# A minibinder for an Akanthomyces glyoxalase-family protein

The target is the glyoxalase/bleomycin resistance protein/dioxygenase from Akanthomyces.

Target sequence: MSAVEFSGVTPIFRIFDIPKAEAFYVDYLGFRQDWDHRFTLDDERGTRGPSYRQISRGGLVLHLSEHHGDGSPGANVRVTVRSGALAELHAELSAKEYAYMRPSIEDGPVPGSKELRVTDPFGNRIAFCEEAPK

Starting binder sequence: GLSEEELEEYIYENMYKYLKAGNQEGIIKLFLLMSPEATAEFVYNSQDIKELEKVYDAMKDDKEEKADIIEALKEKFKDNPEAMKILNR

Co-folded model of the target and the binder:
Amino acid sequence: MSAVEFSGVTPIFRIFDIPKAEAFYVDYLGFRQDWDHRFTLDDERGTRGPSYRQISRGGLVLHLSEHHGDGSPGANVRVTVRSGALAELHAELSAKEYAYMRPSIEDGPVPGSKELRVTDPFGNRIAFCEEAPK
Amino acid sequence: GLSEEELEEYIYENMYKYLKAGNQEGIIKLFLLMSPEATAEFVYNSQDIKELEKVYDAMKDDKEEKADIIEALKEKFKDNPEAMKILNR
């Protein structure tokens, strides 16, 4: 009898300005937008409600939510990347003209591990983590 | 009274709207709900030099009364010459 196995996680990040989110996640971090769902508000103007959308890059999937019920600003996630990926990501981000953000590769919490940390315009943080070489 | 999470939600819901509109009174009202360091962190994370300029413009006629916010911004942006030009006007 096999136990239930979990195969992944999709963090939900609170966002508060669609253009700011798109500049950070799509233009800077290179995510693609997979879909965007908006609820219809029950008002006289038929106003579309807050956005709930999926973005992805490789095996990493995130949800971005304008819904106040989906958590607080300031999510914090760690993303494990393969050996060599931090240097490649650092080079990619350094070549872009995203304002003045200049993340650097720093020591991680485990001896020999390395991290590259970014923060979005809403205080959500991602640490891309490369484990120590075996 | 709002909880810390409800207050943070309120600030984020309104700050980008006020920045887009150039609503100086709205920007200042939101800063009064934040510590100077939290204000500096927010402005830094927005990653838009035009928004830093709008924040500075909202404070420039009251520099003495806003000195703690201006100093927090200078500390946060100390390694960014373009931002420091704005903050030292």

Every structure and binding outcome here is a prediction drawn from a modelled interface, not a measurement.

## The binder's loop and the surrounding helices

Trial 1 makes Q47E/E51S, in the binder's loop after helix 3 and in helix 4. The predicted interaction loses a great deal of strength against the running best, here the starting design. Binder Gln47 originally lies along target residues Tyr98 to Met101 and hydrogen-bonds to the backbone of Tyr100 and Met101, while binder Glu51 forms a salt bridge with target Lys20. The variant has no reliable modelled placement, and either replacement could be responsible.

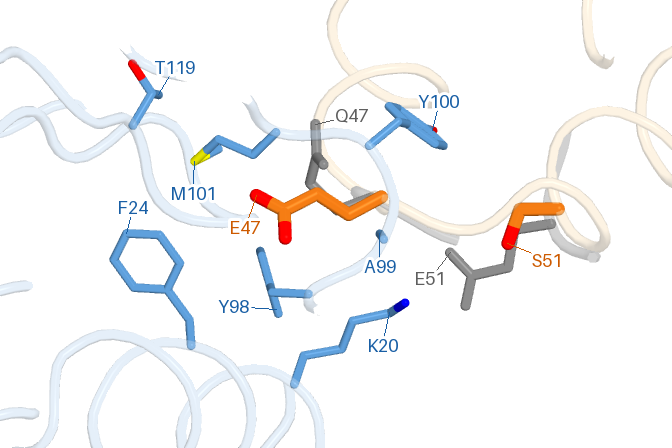
Q47E/E51S overlaid on the earlier pose, with old side chains gray, new ones orange, and target residues, including Lys20, Tyr100 and Met101, blue. Only one of the repeated predictions is pictured each time, with dashes for its possible hydrogen bonds; the text goes by what most predictions agree on, which may be fewer bonds.

Trial 2 makes Y16M in binder helix 1. The variant's predicted affinity sinks far below the running best. Binder Tyr16 rests against target Asp17, Lys20 and Phe122 and hydrogen-bonds to the backbone of target Pro121. Methionine is hydrophobic but has neither ring nor hydroxyl, which may be why the model finds no convincing way to seat it.

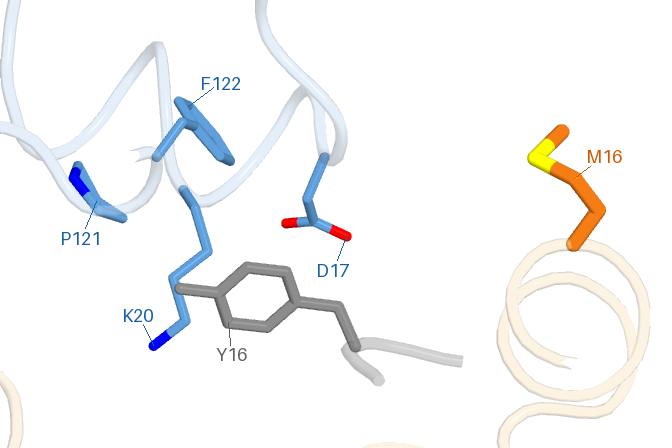
Y16M overlaid on the earlier pose, beside target Asp17, Lys20, Pro121 and Phe122.

In trial 3, Y44H in binder helix 3 is predicted to be highly detrimental to binding. Binder Tyr44 leans on target Tyr100. Histidine's smaller, more polar ring plausibly covers that aromatic partner less well, although the new complex is too uncertain to show this.

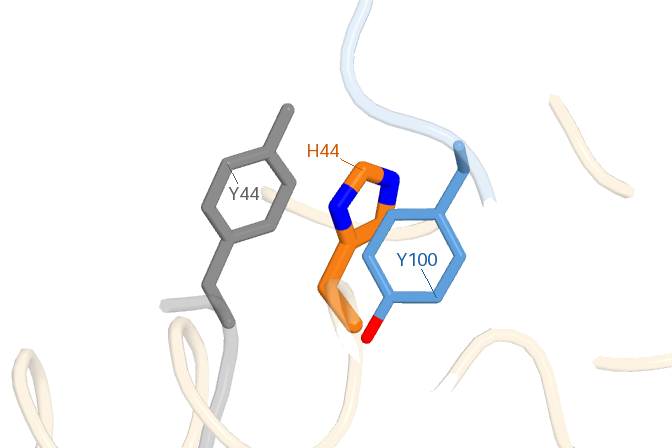
Y44H overlaid on the earlier pose, next to target Tyr100.

Trial 4 makes E51L/F77M in binder helices 4 and 5. The modelled interaction is much weaker than that of the running best. Leucine cannot keep the salt bridge to target Lys20, and methionine replaces the ring that binder Phe77 sets against target Tyr100. No dependable arrangement emerges, and the two effects cannot be separated.

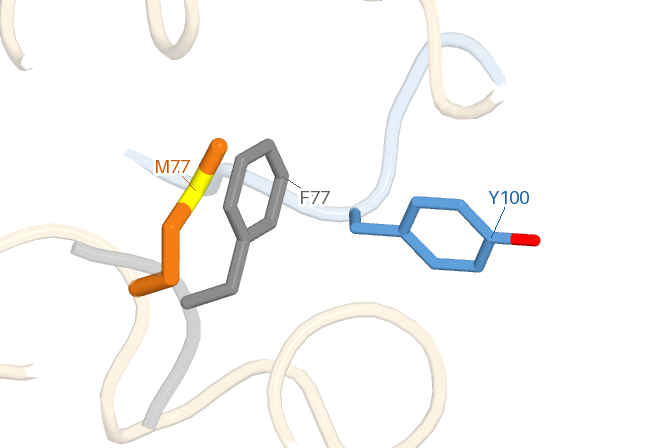
The F77M replacement, shown with target Tyr100.

Trial 5 makes E13M/N45D in binder helices 1 and 3. Affinity is expected to fall far below the running best. Beforehand, binder Glu13 contacts target Phe16 and binder Asn45 contacts target Thr119; afterwards, the binder's position is unresolved. Both replacements alter charge, but the old contacts do not explain so large a loss. The starting design remains the running best.

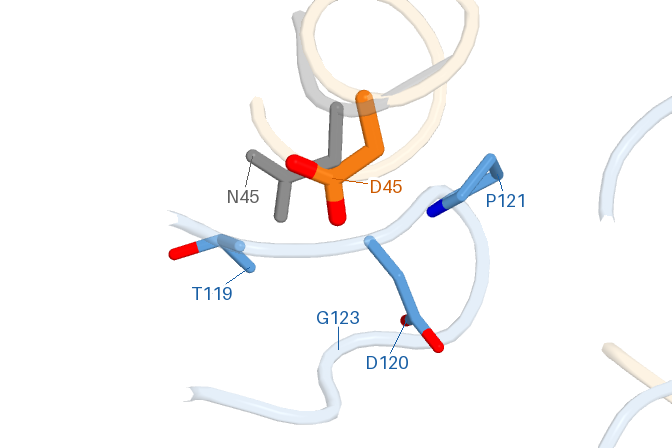
N45D overlaid on the earlier pose, near target Thr119, Asp120, Pro121 and Gly123.

## Helix 1 and the target surface facing it

In trial 6, E5D/E8L, near the start of binder helix 1, is predicted to be beneficial for binding. Binder Glu5 simply touches target Ser72, whereas the shorter Asp5 also hydrogen-bonds to it. Binder Leu8 only grazes target Pro73, where Glu8 made fuller contact. The hydrogen bond may help, as may exchanging a charge for helix-friendly leucine, but neither replacement is tested alone. Both are carried forward in the new running best.

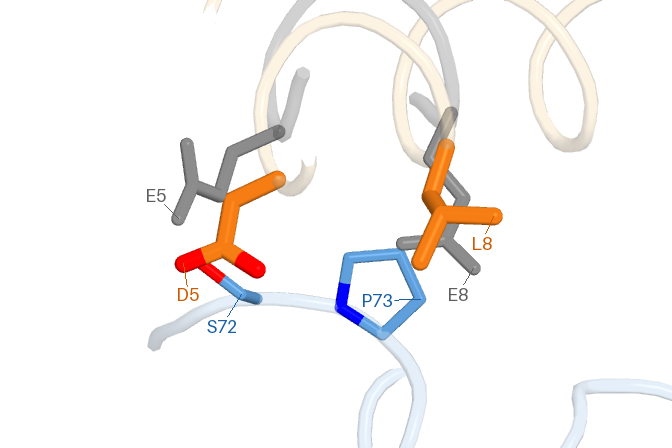
E5D/E8L, shown with target Ser72 and Pro73.

Trial 7 applies Y16M to this updated binder. The predicted interaction again loses much of its strength against the running best. Binder Tyr16 has the same partners as before, including the backbone of target Pro121, and the methionine variant again cannot be placed with confidence. The changes earlier in the helix apparently do not make the tyrosine dispensable.

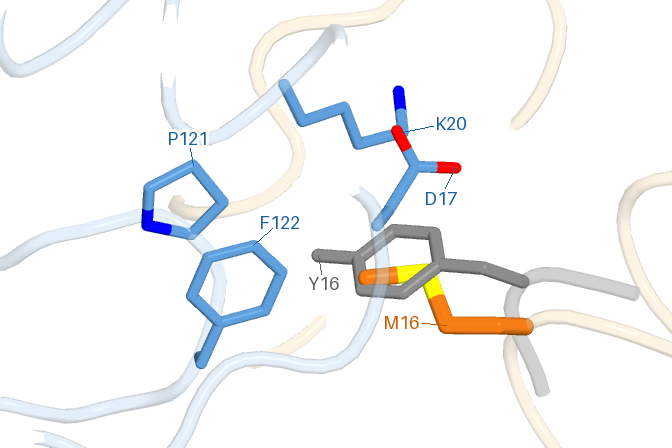
Y16M among target Asp17, Lys20, Pro121 and Phe122.

Trial 8 makes E9Y/Y16F, both in binder helix 1. Computed affinity drops far below the running best. Binder Glu9 forms a salt bridge with target Arg14 and touches target Phe16, and tyrosine removes its charge. At binder position 16, phenylalanine keeps the ring but lacks the hydroxyl for bonding to target Pro121. Either missing polar contact could matter, and there is no trustworthy structure to distinguish them.

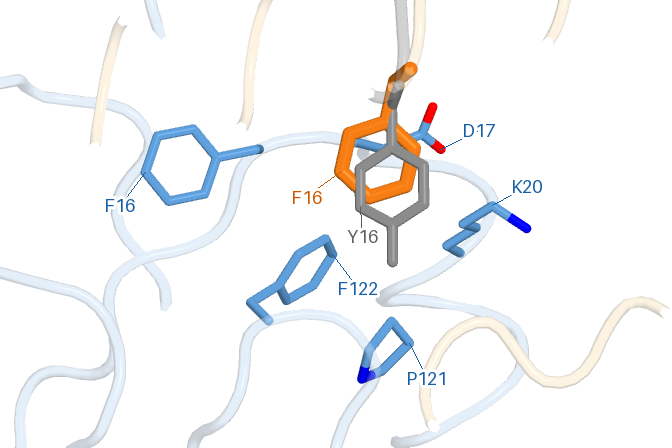
The binder's Y16F replacement, with target Phe16, Asp17, Lys20, Pro121 and Phe122.

## Contacts near target Tyr100 and Arg14

In trial 9, Q47M in the binder's loop is predicted to benefit binding. The broad contact of binder Gln47 with target Tyr98 to Met101 disappears, and Met47 instead uses its own backbone to hydrogen-bond to target Tyr100. Elsewhere, binder Tyr16 gains contact with target Phe16, and binder Ser46 settles against target Pro121 and hydrogen-bonds to its backbone. The gain therefore seems to come from a reseating of the binder more than from packing by methionine itself. Q47M joins E5D/E8L in the running best.

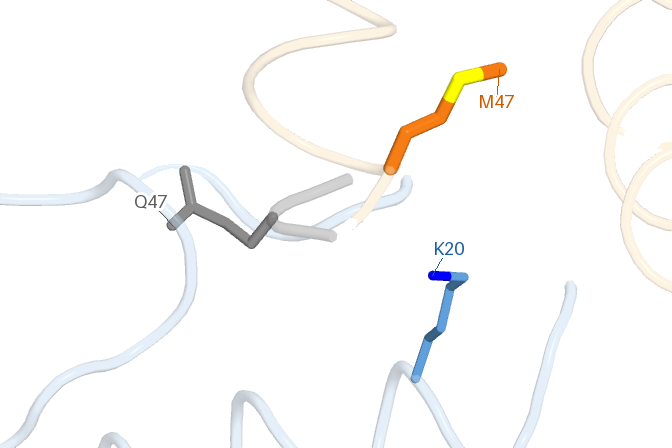
Q47M near target Lys20, with the old binder overlaid on the new pose.

Trial 10 makes E9D in binder helix 1. The modelled interaction keeps about the strength of the running best. Binder Glu9 now pairs with target Arg14, hydrogen-bonds to target His68, and lies against target Phe16 and His68. Aspartate gives up the packing but preserves the salt bridge and hydrogen bond, suggesting that the carboxylate matters more than chain length. With no clear gain, Glu9 stays.

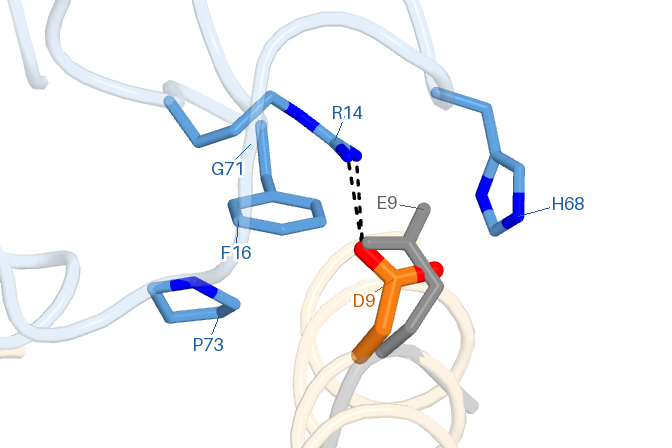
E9D with target Arg14, Phe16, His68, Gly71 and Pro73.

Trial 11 makes D5T/N45W in binder helices 1 and 3. The variant's predicted affinity sinks below the running best. Binder Asp5, which at this stage contacts target Ser72 without the earlier hydrogen bond, becomes a threonine that hardly reaches it. Binder Trp45 keeps asparagine's contact with target Thr119 and adds target Met101. The looser fit at Ser72 or the bulk of tryptophan may outweigh that added contact.

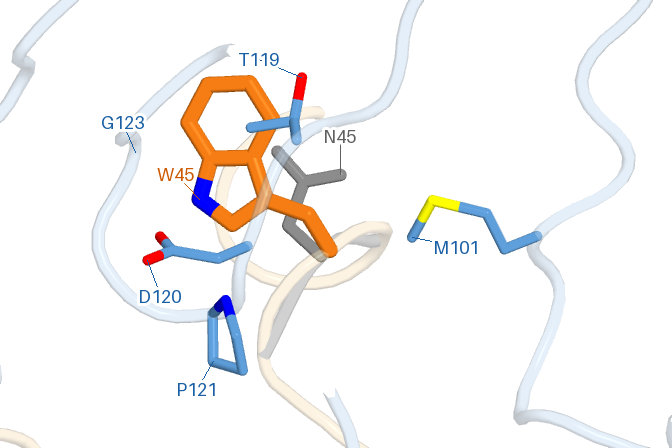
N45W beside target Met101, Thr119, Asp120 and Pro121.

In trial 12, A38K/D48N, in binder helix 3 and the loop, is predicted to be neutral for binding. Binder position 38 makes no lasting target contact as either alanine or lysine. Binder residue 48 hydrogen-bonds to target Tyr100 through its own backbone, which asparagine does just as aspartate did, so its charge appears unnecessary in this pose. Neither replacement is kept.

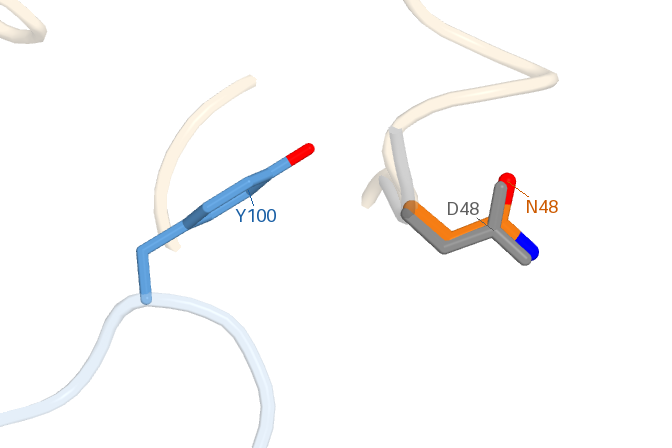
D48N, shown with target Tyr100.

Trial 13 makes E9A/D48L in binder helix 1 and the loop. The computed interaction weakens sharply against the running best. Alanine removes the carboxylate that engages target Arg14 and His68, a plausible cause. Leucine could in principle keep the backbone bond to target Tyr100, but might disturb a loop that accepts small polar residues. The variant's placement is too doubtful to check either idea.

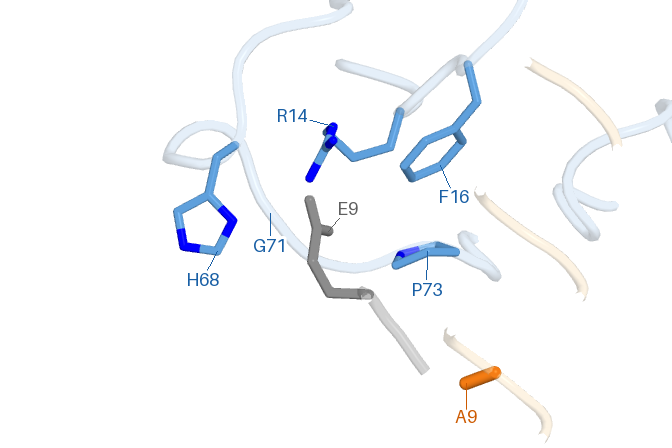
E9A overlaid on the earlier pose, near target Arg14, Phe16 and His68.

## Around target Phe16, Asp17 and Lys20

Trial 14 makes Y16D in binder helix 1. Affinity is predicted to sink far below the running best. Binder Asp16 loses tyrosine's contacts with target Phe16, Lys20, Pro121 and Phe122, and sits close to target Asp17, where the like charges presumably repel. The disturbance spreads: binder Glu9 loses its hydrogen bond to target His68, and binder Tyr44 gives up its packing and hydrogen bond with target Tyr100, touching target Met101 instead.

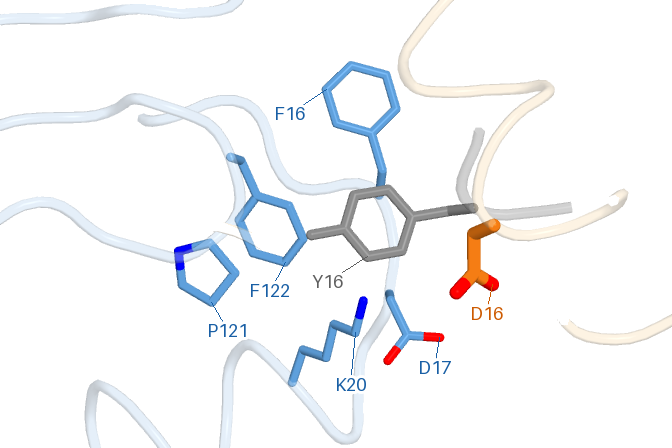
Y16D among target Phe16, Asp17, Lys20, Pro121 and Phe122.

In trial 15, E13D/F42Y, in binder helices 1 and 3, is predicted to be detrimental to binding. The shorter binder Asp13 only brushes target Phe16, on which Glu13 rests. Binder position 42 skims target Pro121 with either ring, and binder Ile49 gains packing against target Tyr100. Reduced cover of target Phe16 is a reasonable explanation, though the added hydroxyl at position 42 cannot be ruled out.

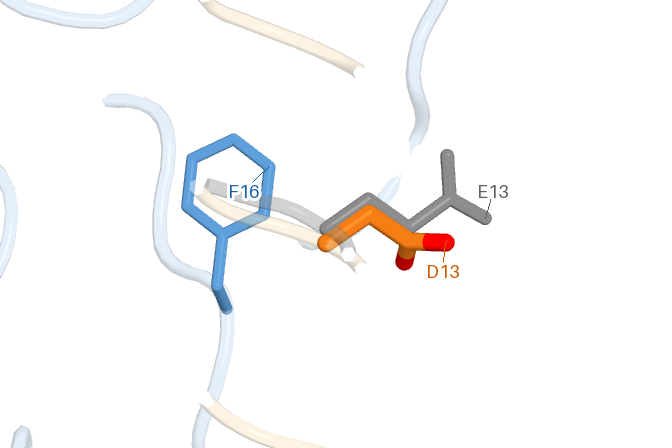
E13D, shown with target Phe16.

Trial 16 makes Y16W/Y44M in binder helices 1 and 3. The predicted interaction loses strength against the running best. Binder Trp16 fits against target Phe16, Asp17, Lys20, Pro121 and Phe122, and binder Met44 still meets target Tyr100, but the tyrosines' hydrogen bonds to the backbone of target Pro121 and Tyr100 are gone. Packing alone may not make up for them.

Other helix 1 contacts shift too. Binder Glu13 gains a salt bridge with target Arg14, and binder Lys20 bonds to the backbone of target Phe16, while binder Asp5 and Glu9 come away from target Ser72 and Phe16, respectively.

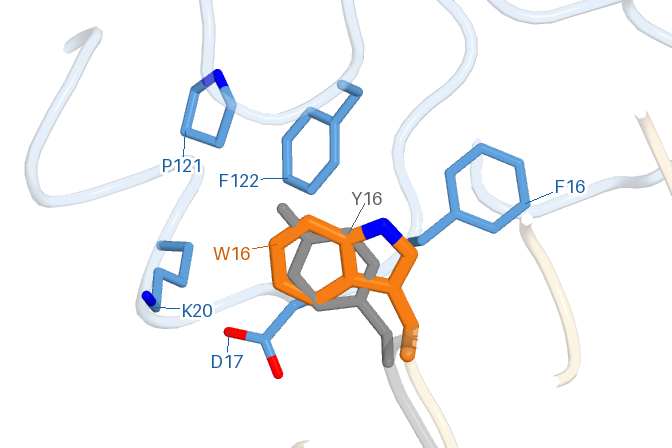
Y16W with target Phe16, Asp17, Lys20, Pro121 and Phe122.

Trial 17 makes E51Y in binder helix 4. Expected affinity falls far below the running best. A bulky neutral ring replaces the carboxylate paired with target Lys20, and the model no longer settles on a credible complex. Serine and leucine at this position also accompanied large losses, but here the replacement stands alone, strengthening the inference that the salt bridge matters.

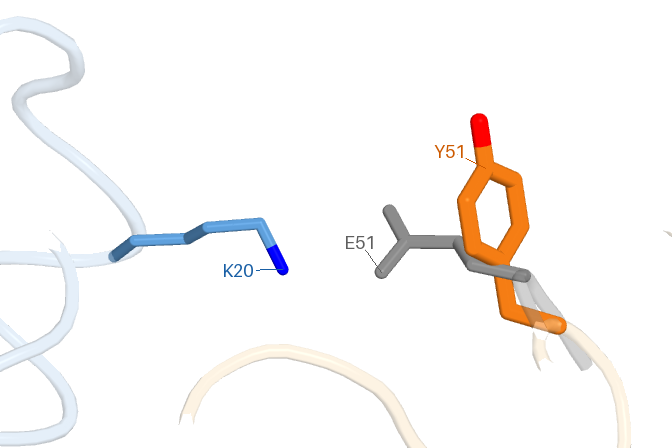
E51Y overlaid on the earlier pose, next to target Lys20.

## Helix 1 near target His68 and Pro73

In trial 18, L8S in binder helix 1 is predicted to be neutral for binding. Binder Leu8 sits against target Pro73 in the running best, and serine does so too. A large hydrophobic side chain thus seems unnecessary here. Leu8 is retained.

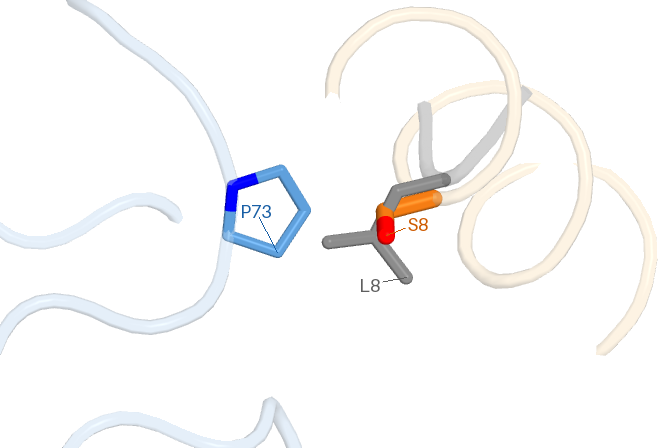
L8S, shown with target Pro73.

Trial 19 makes E9M/D48H in binder helix 1 and the loop. The modelled interaction is weaker than that of the running best. Binder Met9 lies against target Phe16, Ser72 and Pro73 but loses the polar links to target Arg14 and His68, which binder Glu13 takes over. Binder His48 loses the backbone bond to target Tyr100 and has only glancing contact with it and with target Lys20. Glu13 may soften the loss, but the variant is not kept.

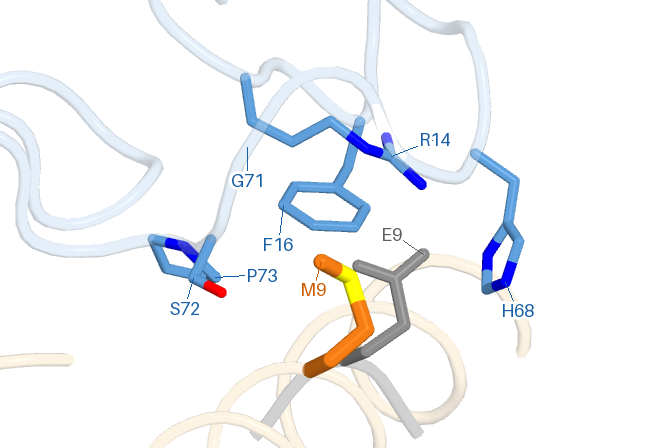
E9M near target Arg14, Phe16, His68, Ser72 and Pro73.

## The interface as a whole

The best design overall carries E5D/E8L/Q47M and is predicted to bind far better than the starting design, with a confidently modelled interface.

Final binder sequence: GLSEDELLEYIYENMYKYLKAGNQEGIIKLFLLMSPEATAEFVYNSMDIKELEKVYDAMKDDKEEKADIIEALKEKFKDNPEAMKILNR

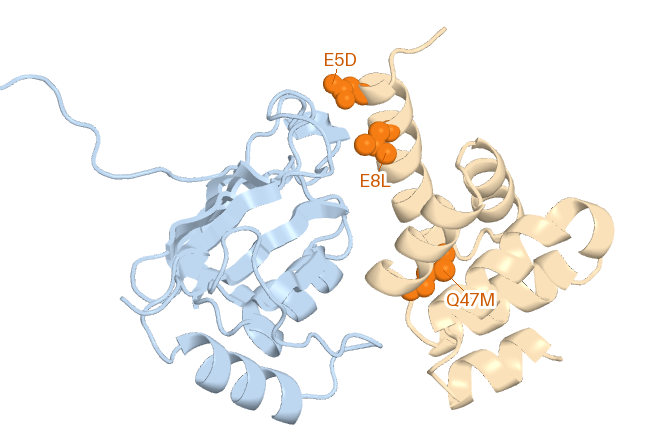
The whole final complex, with the target pale blue, the binder pale orange, and side chains that differ from the start as orange spheres.

The predictions favor a binder that combines aromatic packing with hydrogen bonds to the target's backbone. The clearest case is tyrosine at binder position 16, which covers target Phe16, Asp17, Lys20 and Phe122 while bonding to Pro121. Tyrosine is also preferred at binder position 44, against target Tyr100. Binder Tyr12 and Phe77 add aromatic contacts, though neither is tested alone.

They also favor acidic side chains opposite the target's positive charges: glutamate at binder position 51 for target Lys20, and glutamate or aspartate at binder position 9 for target Arg14 and nearby His68. In the binder's loop, methionine is preferred to glutamine at 47, in a pose where the backbone of binder residues 47 to 49 bonds to target Tyr100. Paired replacements give more tentative support to binder Asp5, Glu13 and Asn45, and to aspartate or asparagine at 48. Binder positions 8 and 38 appear tolerant.

The changes to avoid, according to these predictions, are replacing binder Tyr16 or Tyr44, removing the acids at binder positions 9 and 51, and placing a negative charge beside target Asp17.